Scientist: The target is a TonB C-terminal domain-containing protein from unclassified Bacteroidota, and the binder is an antibody Fv.

Target: MTGLVFLTIATITSATAQYTSNPDKEAEVHSILVSFIKSDAFNKFRNKHYPESKGNIEMELVLKGKKVESIFVKEAHIEPVPFINAFSNFIKDMTFEFKLAKGQRLKIIHTFEIN

Starting design: VH: EVQLQQSGPELVKPGASVKMSCKASGYSSDEADYHWVKQKPGQGLEWIGYIDFDEDEIKYNEKFKGKATLTSDKSSSTAYMELSSLTSEDSAVYYCARQDTSYYWGQGTLVTVSA VL: DIVMTQSPATLSVTPGDRVSLSCRASQSAGFSFHWYRQKSHESPRLLIKYAFIPASGIPSRFSGSGSGSDFTLSINSVEPEDVGVYYCQNNKGNILTFGSGTKLEIK

A model of the two together, with the target as the first chain:
Amino acid sequence: MTGLVFLTIATITSATAQYTSNPDKEAEVHSILVSFIKSDAFNKFRNKHYPESKGNIEMELVLKGKKVESIFVKEAHIEPVPFINAFSNFIKDMTFEFKLAKGQRLKIIHTFEIN
Amino acid sequence: EVQLQQSGPELVKPGASVKMSCKASGYSSDEADYHWVKQKPGQGLEWIGYIDFDEDEIKYNEKFKGKATLTSDKSSSTAYMELSSLTSEDSAVYYCARQDTSYYWGQGTLVTVSA
Amino acid sequence: DIVMTQSPATLSVTPGDRVSLSCRASQSAGFSFHWYRQKSHESPRLLIKYAFIPASGIPSRFSGSGSGSDFTLSINSVEPEDVGVYYCQNNKGNILTFGSGTKLEIK
């Protein structure tokens, strides 16, 4: 198992994400996320397909380049699960005007309040 | 705040080439895309292309391939555009724009092509 | 390829009027949709980014709305300094597309 242990150690080292701290870009993302849930597009979608979905969702977003690379739903106090999935897909499809440097990632933790 | 200073006006003859500059100053991330935009007198805005300072990405509007050449100098924070084989149709103001969390525009470079 | 169509082409108003400028994309524009004002002999100035968010230093009378393919810029009380040409702009795949422009004039 020594060869696999070497590859595992190298993989762990090379797979370690380098998270940047960038307050201005973090603030822009939070502002966009807050504005999104107030938008006509989101509320039209919710009123048509999920009119009773109310509560909160805490998400961890990882941004790379200009895009959302990954989403992790940390907590969800809202029904039903199909709404959580659809909502996550809206967030996953976002593209930002700023660009993170190569190899850099930005981690955002945001709690959505959906009333 | 980032400021963009473009090179001065150019009066050139048909068939010549012109190279203009766009120098960025002020606090900013090095990772940004520089766009070039053409505006003929009394007309709208027409996108030419973009370049980043690592020159990993250069993209042209198909209309301007062979007309415009984008380059950059990272050490001086300067983007360049060269226009070749000039005709009267190239007489316009040319803007550079730096794309980040805020959009920053240069003051424009007037190019006049006259026999 | 997204085509951005603005209407009306020219809007003549009296100071204090509430106005709405329309921009329609030929396909969904997503969130990377922005509004600019260009005054005579000046470079464009960003007014609204991501369809809804005022840029830094923009007066509160400017607001944006819309989604998908239909977007609106509103000025709730026009001032004489608002004269200029207004452009919508989409960024898709780092390809910029500008609308045809709406010229705002004072009567």

How does it sit?

Colleague: The structures and binding outcomes here all come from computed models of the complex, not measurements. Numbering is sequential along each chain, and binder residues always carry VH or VL. Target E97 hydrogen-bonds with VH Q99, VH Y103 and several VL residues. Acidic VH residues pair with target K66 and K99, while VL CDR2 lies along the target's stretch from E28 to S39.

Scientist: VH D33 forms salt bridges with target K66 and K99, and VL F52 rests against target S35 and S39. Is VH D33E with VL F52Y an upgrade?

Colleague: No, more of a predicted sidegrade, so the starting design remains the running best. The glutamate pairs only with target K66, and the tyrosine just grazes target S35, S39 and D40. The thinner contacts do not explain the level result.

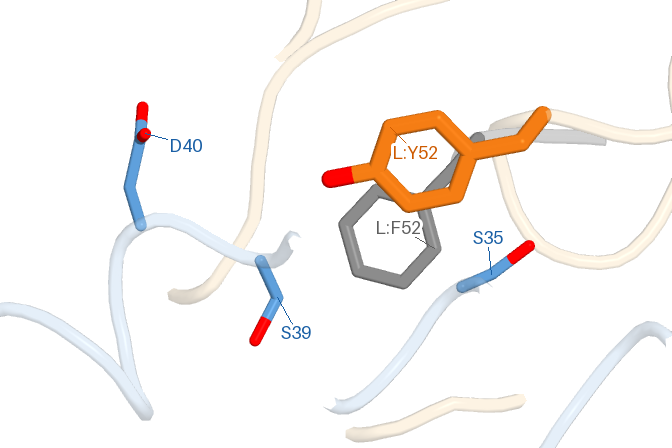
VL F52Y near target S35, S39 and D40, with the old side chain gray, the new one orange and target residues blue. Only one of the repeated predictions is pictured each time, with dashes for its possible hydrogen bonds; the discussion ignores those that don't recur across predictions.

Scientist: VH T101 in CDR3 touches target E28 and F98. VL Y50 lies against target E28, I32 and E97, hydrogen-bonding to E28 and the E97 backbone. Does binding rise after VH T101S with VL Y50R?

Colleague: No, predicted binding falls sharply, and both mutations are dropped. The mutant has no reliable modelled placement. Losing the aromatic ring may be costly, but the two effects cannot be separated.

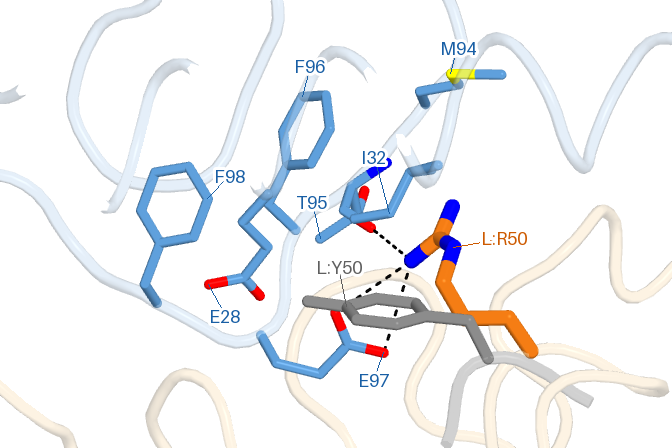
VL Y50R with target E28, I32 and M94 through F98.

Scientist: VH Y103 in CDR3 leans on target E97 and hydrogen-bonds to it. Does VH Y103R weaken or strengthen the grip?

Colleague: It strengthens the predicted grip and becomes the running best. Arginine forms a salt bridge with target E97, and that charge pairing plausibly helps. Elsewhere, VH E31 gains contact with target L100 and VL I53 with target S35, while VL S32 loses its hydrogen bond to target E97.

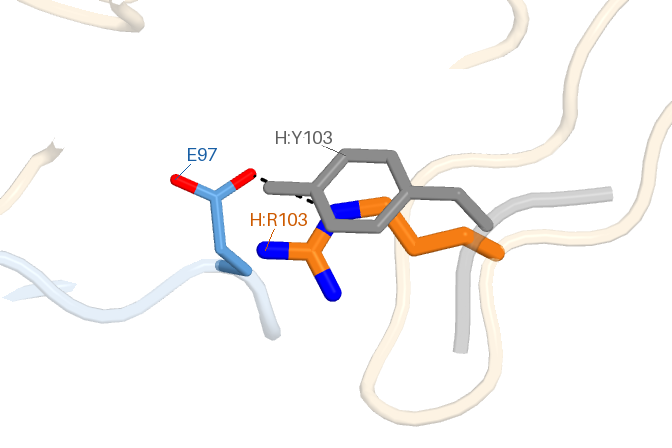
VH Y103R beside target E97.

Scientist: In this design, VH E55 in CDR2 touches target K102, and VH T101 touches target E28. Is VH E55D with VH T101I an upgrade?

Colleague: Yes, a predicted upgrade, and both carry forward. The aspartate adds a salt bridge to target K102, and the isoleucine nestles against target D24, K25, E28 and F98. VH E31 gains a salt bridge to target K25, though VL Y50 loses its hydrogen bond to target E28. Better charge pairing, broader nonpolar packing or both could be responsible.

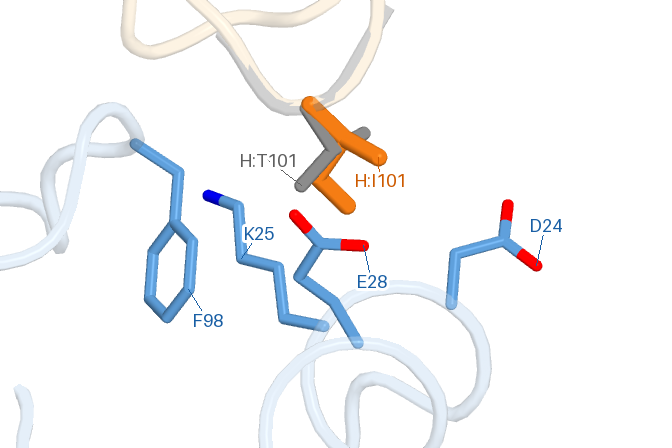
VH T101I among target D24, K25, E28 and F98.

Scientist: Next door, VH D100 only brushes target K25, E97 and F98. Does binding rise after VH D100I?

Colleague: No, computed binding falls, so the running best stands. The binder shifts, bringing the new isoleucine against target K66, and VH I101 and VL K49 to target E97. VH I101 leaves target D24 and K25, and VH E31 loses its bridge to target K25. The aspartate may help position the loop despite its scant contact.

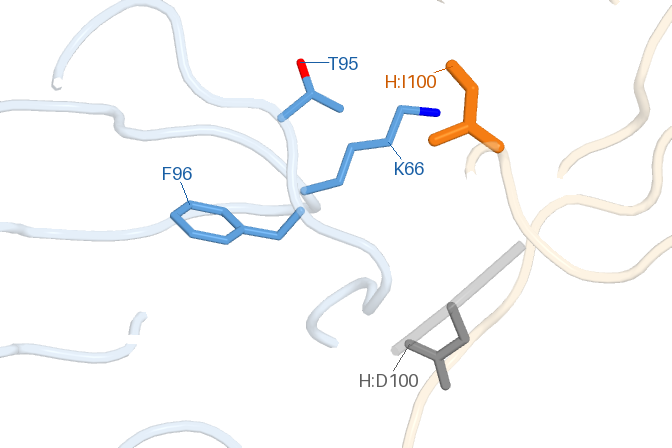
VH D100I with target K66, T95 and F96, the old binder laid onto the new pose.

Scientist: Does VH D100M, replacing that same lightly touching aspartate, loosen or tighten the grip?

Colleague: It loosens the predicted grip greatly and is discarded. No dependable pose emerges, so contacts cannot explain the loss. A flexible hydrophobic side chain seems no substitute for the small charged one.

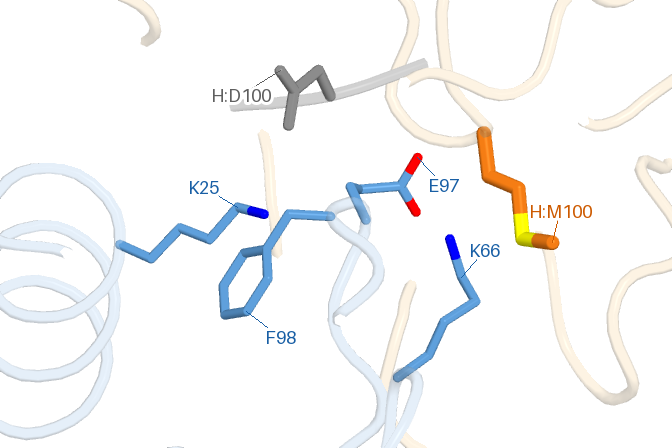
VH D100M laid onto the earlier design's pose, with target K25, K66, E97 and F98.

Scientist: VH E31 in CDR1 pairs with target K25 and touches target A101, while VH D100 still skims the surface. Is VH E31D with VH D100Y an upgrade?

Colleague: No, a large predicted downgrade, and neither is kept. The binder's placement is again uncertain. Losing VH D100 is a reasonable suspect, although shortening VH E31 could contribute.

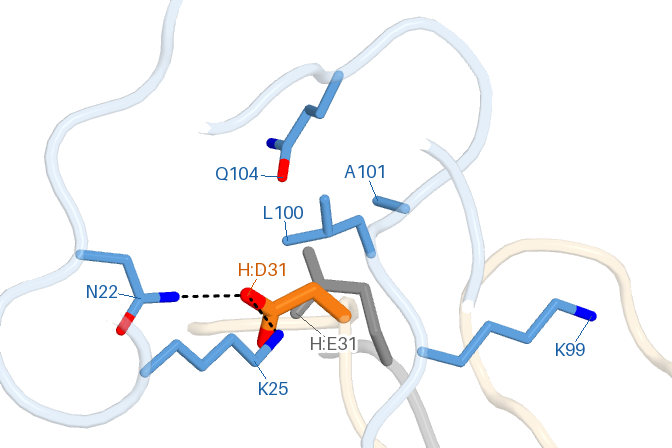
VH E31D with target residues including K25, K99, L100 and A101.

Scientist: VH D54 in CDR2 hardly reaches target A101 and K102. Does binding rise after VH D54E?

Colleague: Yes, predicted binding rises, making this the running best. Glutamate settles against both residues and hydrogen-bonds to the target K102 backbone. Its extra methylene probably supplies the missing reach while preserving the charge.

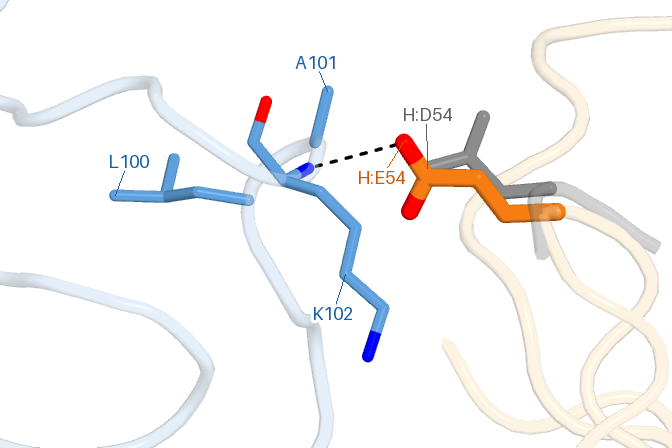
VH D54E beside target L100, A101 and K102.

Scientist: VH R103 has its salt bridge to target E97, and VL F52 rests on target S39. Does reverting with VH R103Y, together with VL F52N, weaken or strengthen the grip?

Colleague: It strengthens the modelled grip, and both join the running best. Tyrosine stays against target E97 without the salt bridge. Asparagine keeps contact with target S39 and hydrogen-bonds to the target S35 backbone. The VL G66 backbone gains a hydrogen bond to target D40, while VL F31 leaves target F36. Since arginine does better than tyrosine in the earlier design, the small polar asparagine may drive this gain, but no mutant isolates it.

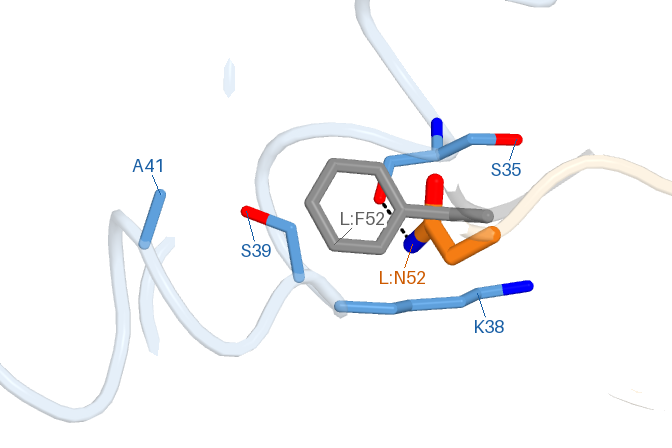
VL F52N near target S35, K38, S39 and A41.

Scientist: VH D100 still makes only glancing contact with target K25, E97 and F98. Is VH D100L an upgrade?

Colleague: No, a steep downgrade in the prediction, so aspartate stays. There is no trustworthy pose to inspect. Every replacement here is larger and uncharged, suggesting that size, charge or an effect on loop shape matters.

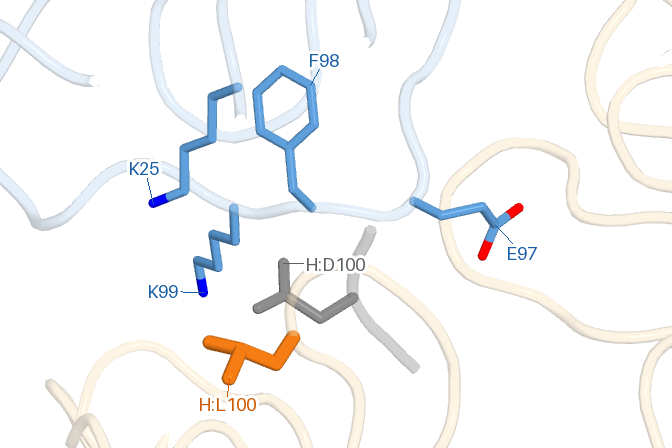
VH D100L with target K25, E97, F98 and K99.

Scientist: VH E31 bridges to target K25 and lines target K99 through A101. VL Y50 covers target I32, F96 and E97 and bonds to the E97 backbone. Does binding rise after VH E31D with VL Y50R?

Colleague: No, it is predicted to fall a long way, and the running best holds. Aspartate keeps target K25 and A101 but loses K99 and L100. Arginine keeps target I32, pairs with E28 and hydrogen-bonds to S31, but abandons F96 and E97. Salt bridges reshuffle: VH E54 and VH D100 gain target K99 and K25 respectively, while VH D33 loses target K99 and VH D55 loses target K102. The new pairings apparently cannot repay what is lost, though neither mutation is tested alone.

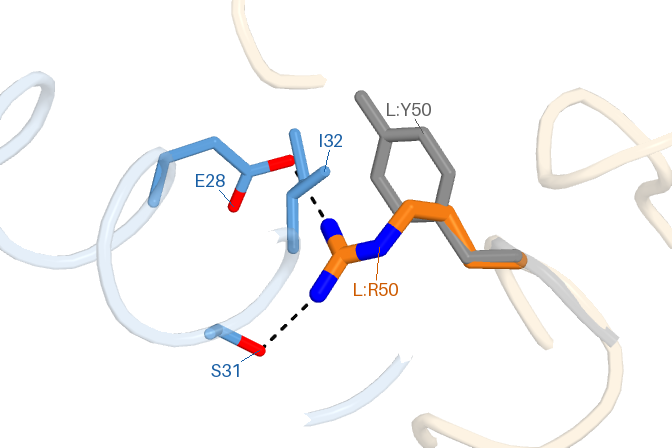
VL Y50R with target E28, S31 and I32, the old binder laid onto the new pose.

Scientist: VH Q99 in CDR3 now only grazes target E97, and VL N52 holds the target S35 backbone and touches S39. Does VH Q99N with VL N52Y weaken or strengthen the grip?

Colleague: Neither, the expected grip is essentially unchanged, and the mutant is set aside. VH N99 hydrogen-bonds to the target E97 backbone. The tyrosine trades a hydrogen bond for packing across target S35, F36 and S39, while VL G66 and VL S67 lose target D40 and A41. Gains and losses may cancel.

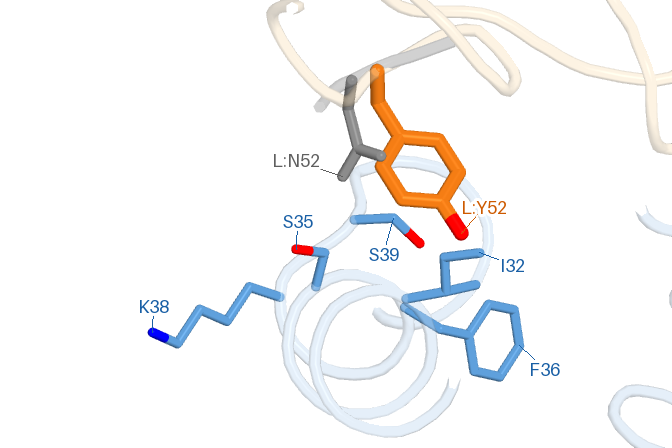
VL N52Y near target I32, S35, F36, K38 and S39.

Scientist: VL F31 in CDR1 sits against target I32 and M94. Is VL F31L an upgrade?

Colleague: No, a predicted downgrade, so phenylalanine stays. Leucine reaches only target M94, and VL N52 loses contact with target S39. The broader ring probably spans this hydrophobic patch better.

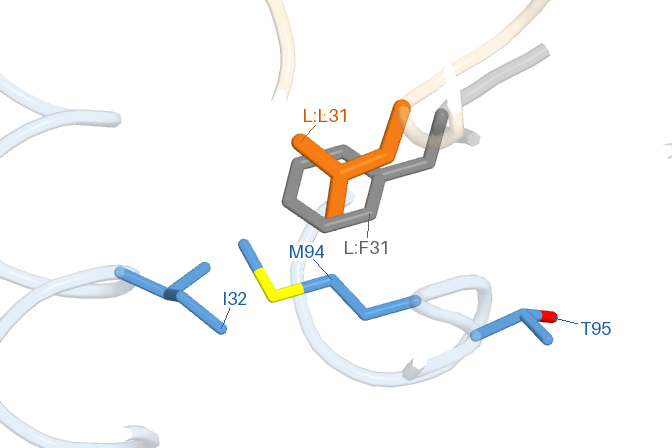
VL F31L beside target I32, M94 and T95.

Scientist: VH D52 in CDR2 forms a salt bridge with target K99. Does binding rise after VH D52Q?

Colleague: No, computed binding drops heavily, and aspartate is retained. Glutamine still hydrogen-bonds to target K99, which suggests that this lysine needs a negative partner and polarity alone is insufficient.

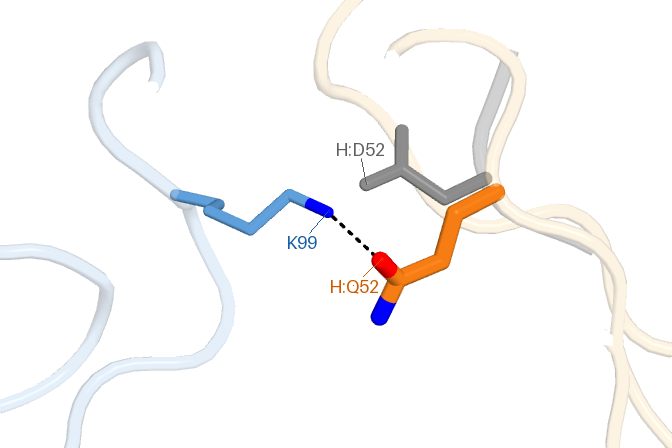
VH D52Q beside target K99.

Scientist: VL N91 in CDR3 touches and hydrogen-bonds to target E97. Does VL N91K weaken or strengthen the grip?

Colleague: It weakens the predicted grip and is not kept. Lysine forms a salt bridge with target E97, and the VH E31 backbone gains a hydrogen bond to target K99. However, the new positive charge lies near target K66, and repulsion likely outweighs those gains.

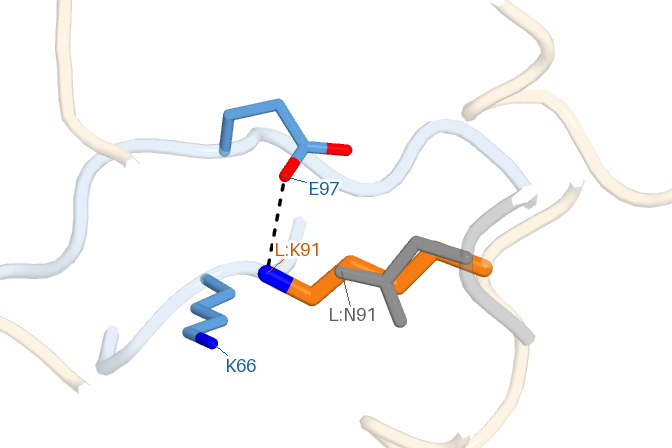
VL N91K with target K66 and E97.

Scientist: VH D33 pairs with target K66 and K99, while VH E54 contacts target A101 and K102, bonding to the latter's backbone. Is VH D33R with VH E54Q an upgrade?

Colleague: No, a major predicted downgrade, leaving the running best unchanged. Arginine puts positive charge beside target K66 and K99. Glutamine keeps target A101 but bonds to the K99 backbone instead. VH D55 switches from target K102 to K99, and VH E31 loses target K99 and L100. Repulsion is a likely cause, though both mutations remove an acid.

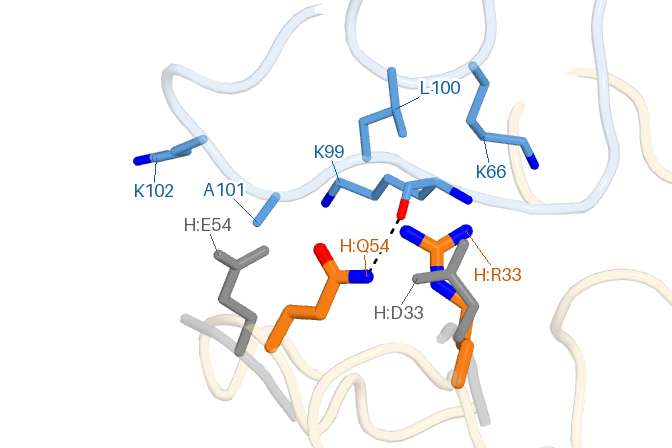
VH E54Q and VH D33R with target K66 and K99 through K102.

Scientist: VH S29 in CDR1 has no consistent contact with the target. Does binding rise after VH S29T?

Colleague: No, predicted binding stays flat, and serine remains. Threonine makes no lasting contact either, presumably why this conservative mutation matters little.

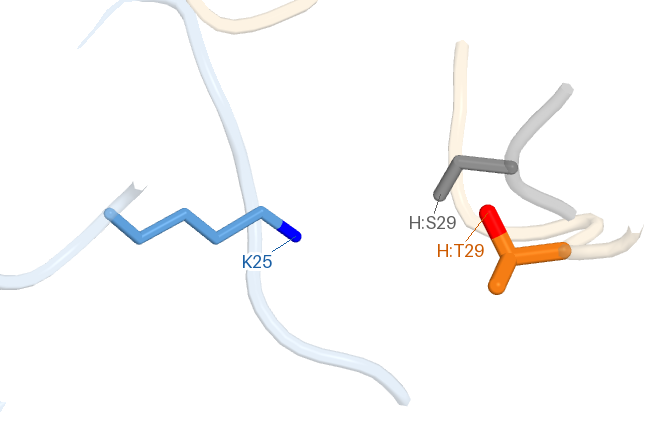
VH S29T with target K25.

Scientist: VH S29 stays off the target, while VH E31 pairs with target K25 and lies along K99 through A101. Does VH S29N with VH E31R weaken or strengthen the grip?

Colleague: It weakens the modelled grip, and neither carries forward. Asparagine finds no stable partner. Arginine touches target K99 and A101 and bonds to the L100 backbone, and VL S32 gains a hydrogen bond to target T95. But the bridge to target K25 disappears and positive charge approaches target K99, which may explain the decline.

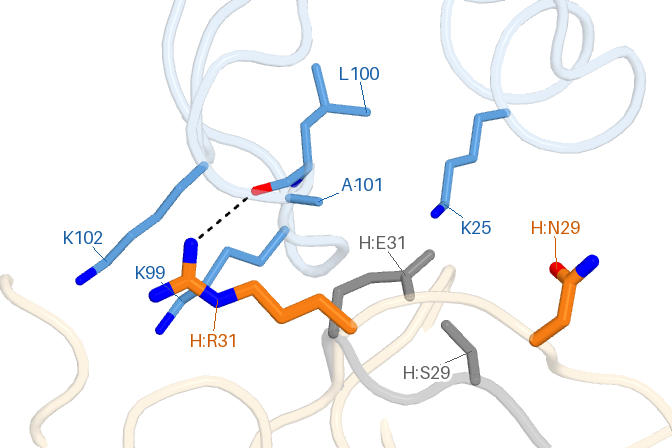
VH E31R and VH S29N with target K25 and K99 through K102.

Scientist: Which design is best overall?

Colleague: The one carrying VH D54E, VH E55D, VH T101I and VL F52N, with VH Y103 restored. It is predicted to bind far better than the start, with a confidently modelled interface.

Final design: VH: EVQLQQSGPELVKPGASVKMSCKASGYSSDEADYHWVKQKPGQGLEWIGYIDFEDDEIKYNEKFKGKATLTSDKSSSTAYMELSSLTSEDSAVYYCARQDISYYWGQGTLVTVSA VL: DIVMTQSPATLSVTPGDRVSLSCRASQSAGFSFHWYRQKSHESPRLLIKYANIPASGIPSRFSGSGSGSDFTLSINSVEPEDVGVYYCQNNKGNILTFGSGTKLEIK

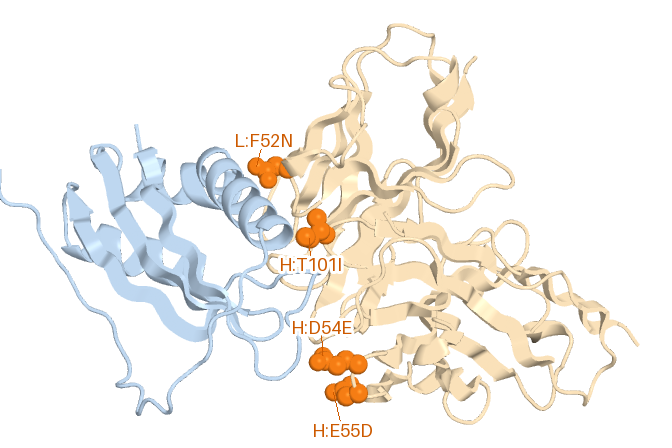
The whole final complex, with the target pale blue, the binder pale orange and side chains that differ from the start as orange spheres.

Scientist: What does this target want from a binder?

Colleague: The predictions favor an acidic VH surface facing the target's lysines: VH E31 for K25, VH D33 for K66 and K99, VH D52 for K99, and VH D55 for K102, with VH E54 long enough to reach the K102 backbone. They favor aromatic rings at VL F31 and VL Y50 over target I32, M94 and F96, and neutral partners around target E97, including VL H34, VL N91 and VH Y103, although arginine also suits that last position.

Hydrophobic VH I101 against target K25 and F98, and small polar VL N52 at target S35, also appear favorable, though each arrives with another mutation. The predictions argue against placing positive charge near target K66 or K99, neutralizing VH D52, giving up those VL rings, or putting a bulky uncharged residue in place of VH D100, however little that aspartate seems to touch.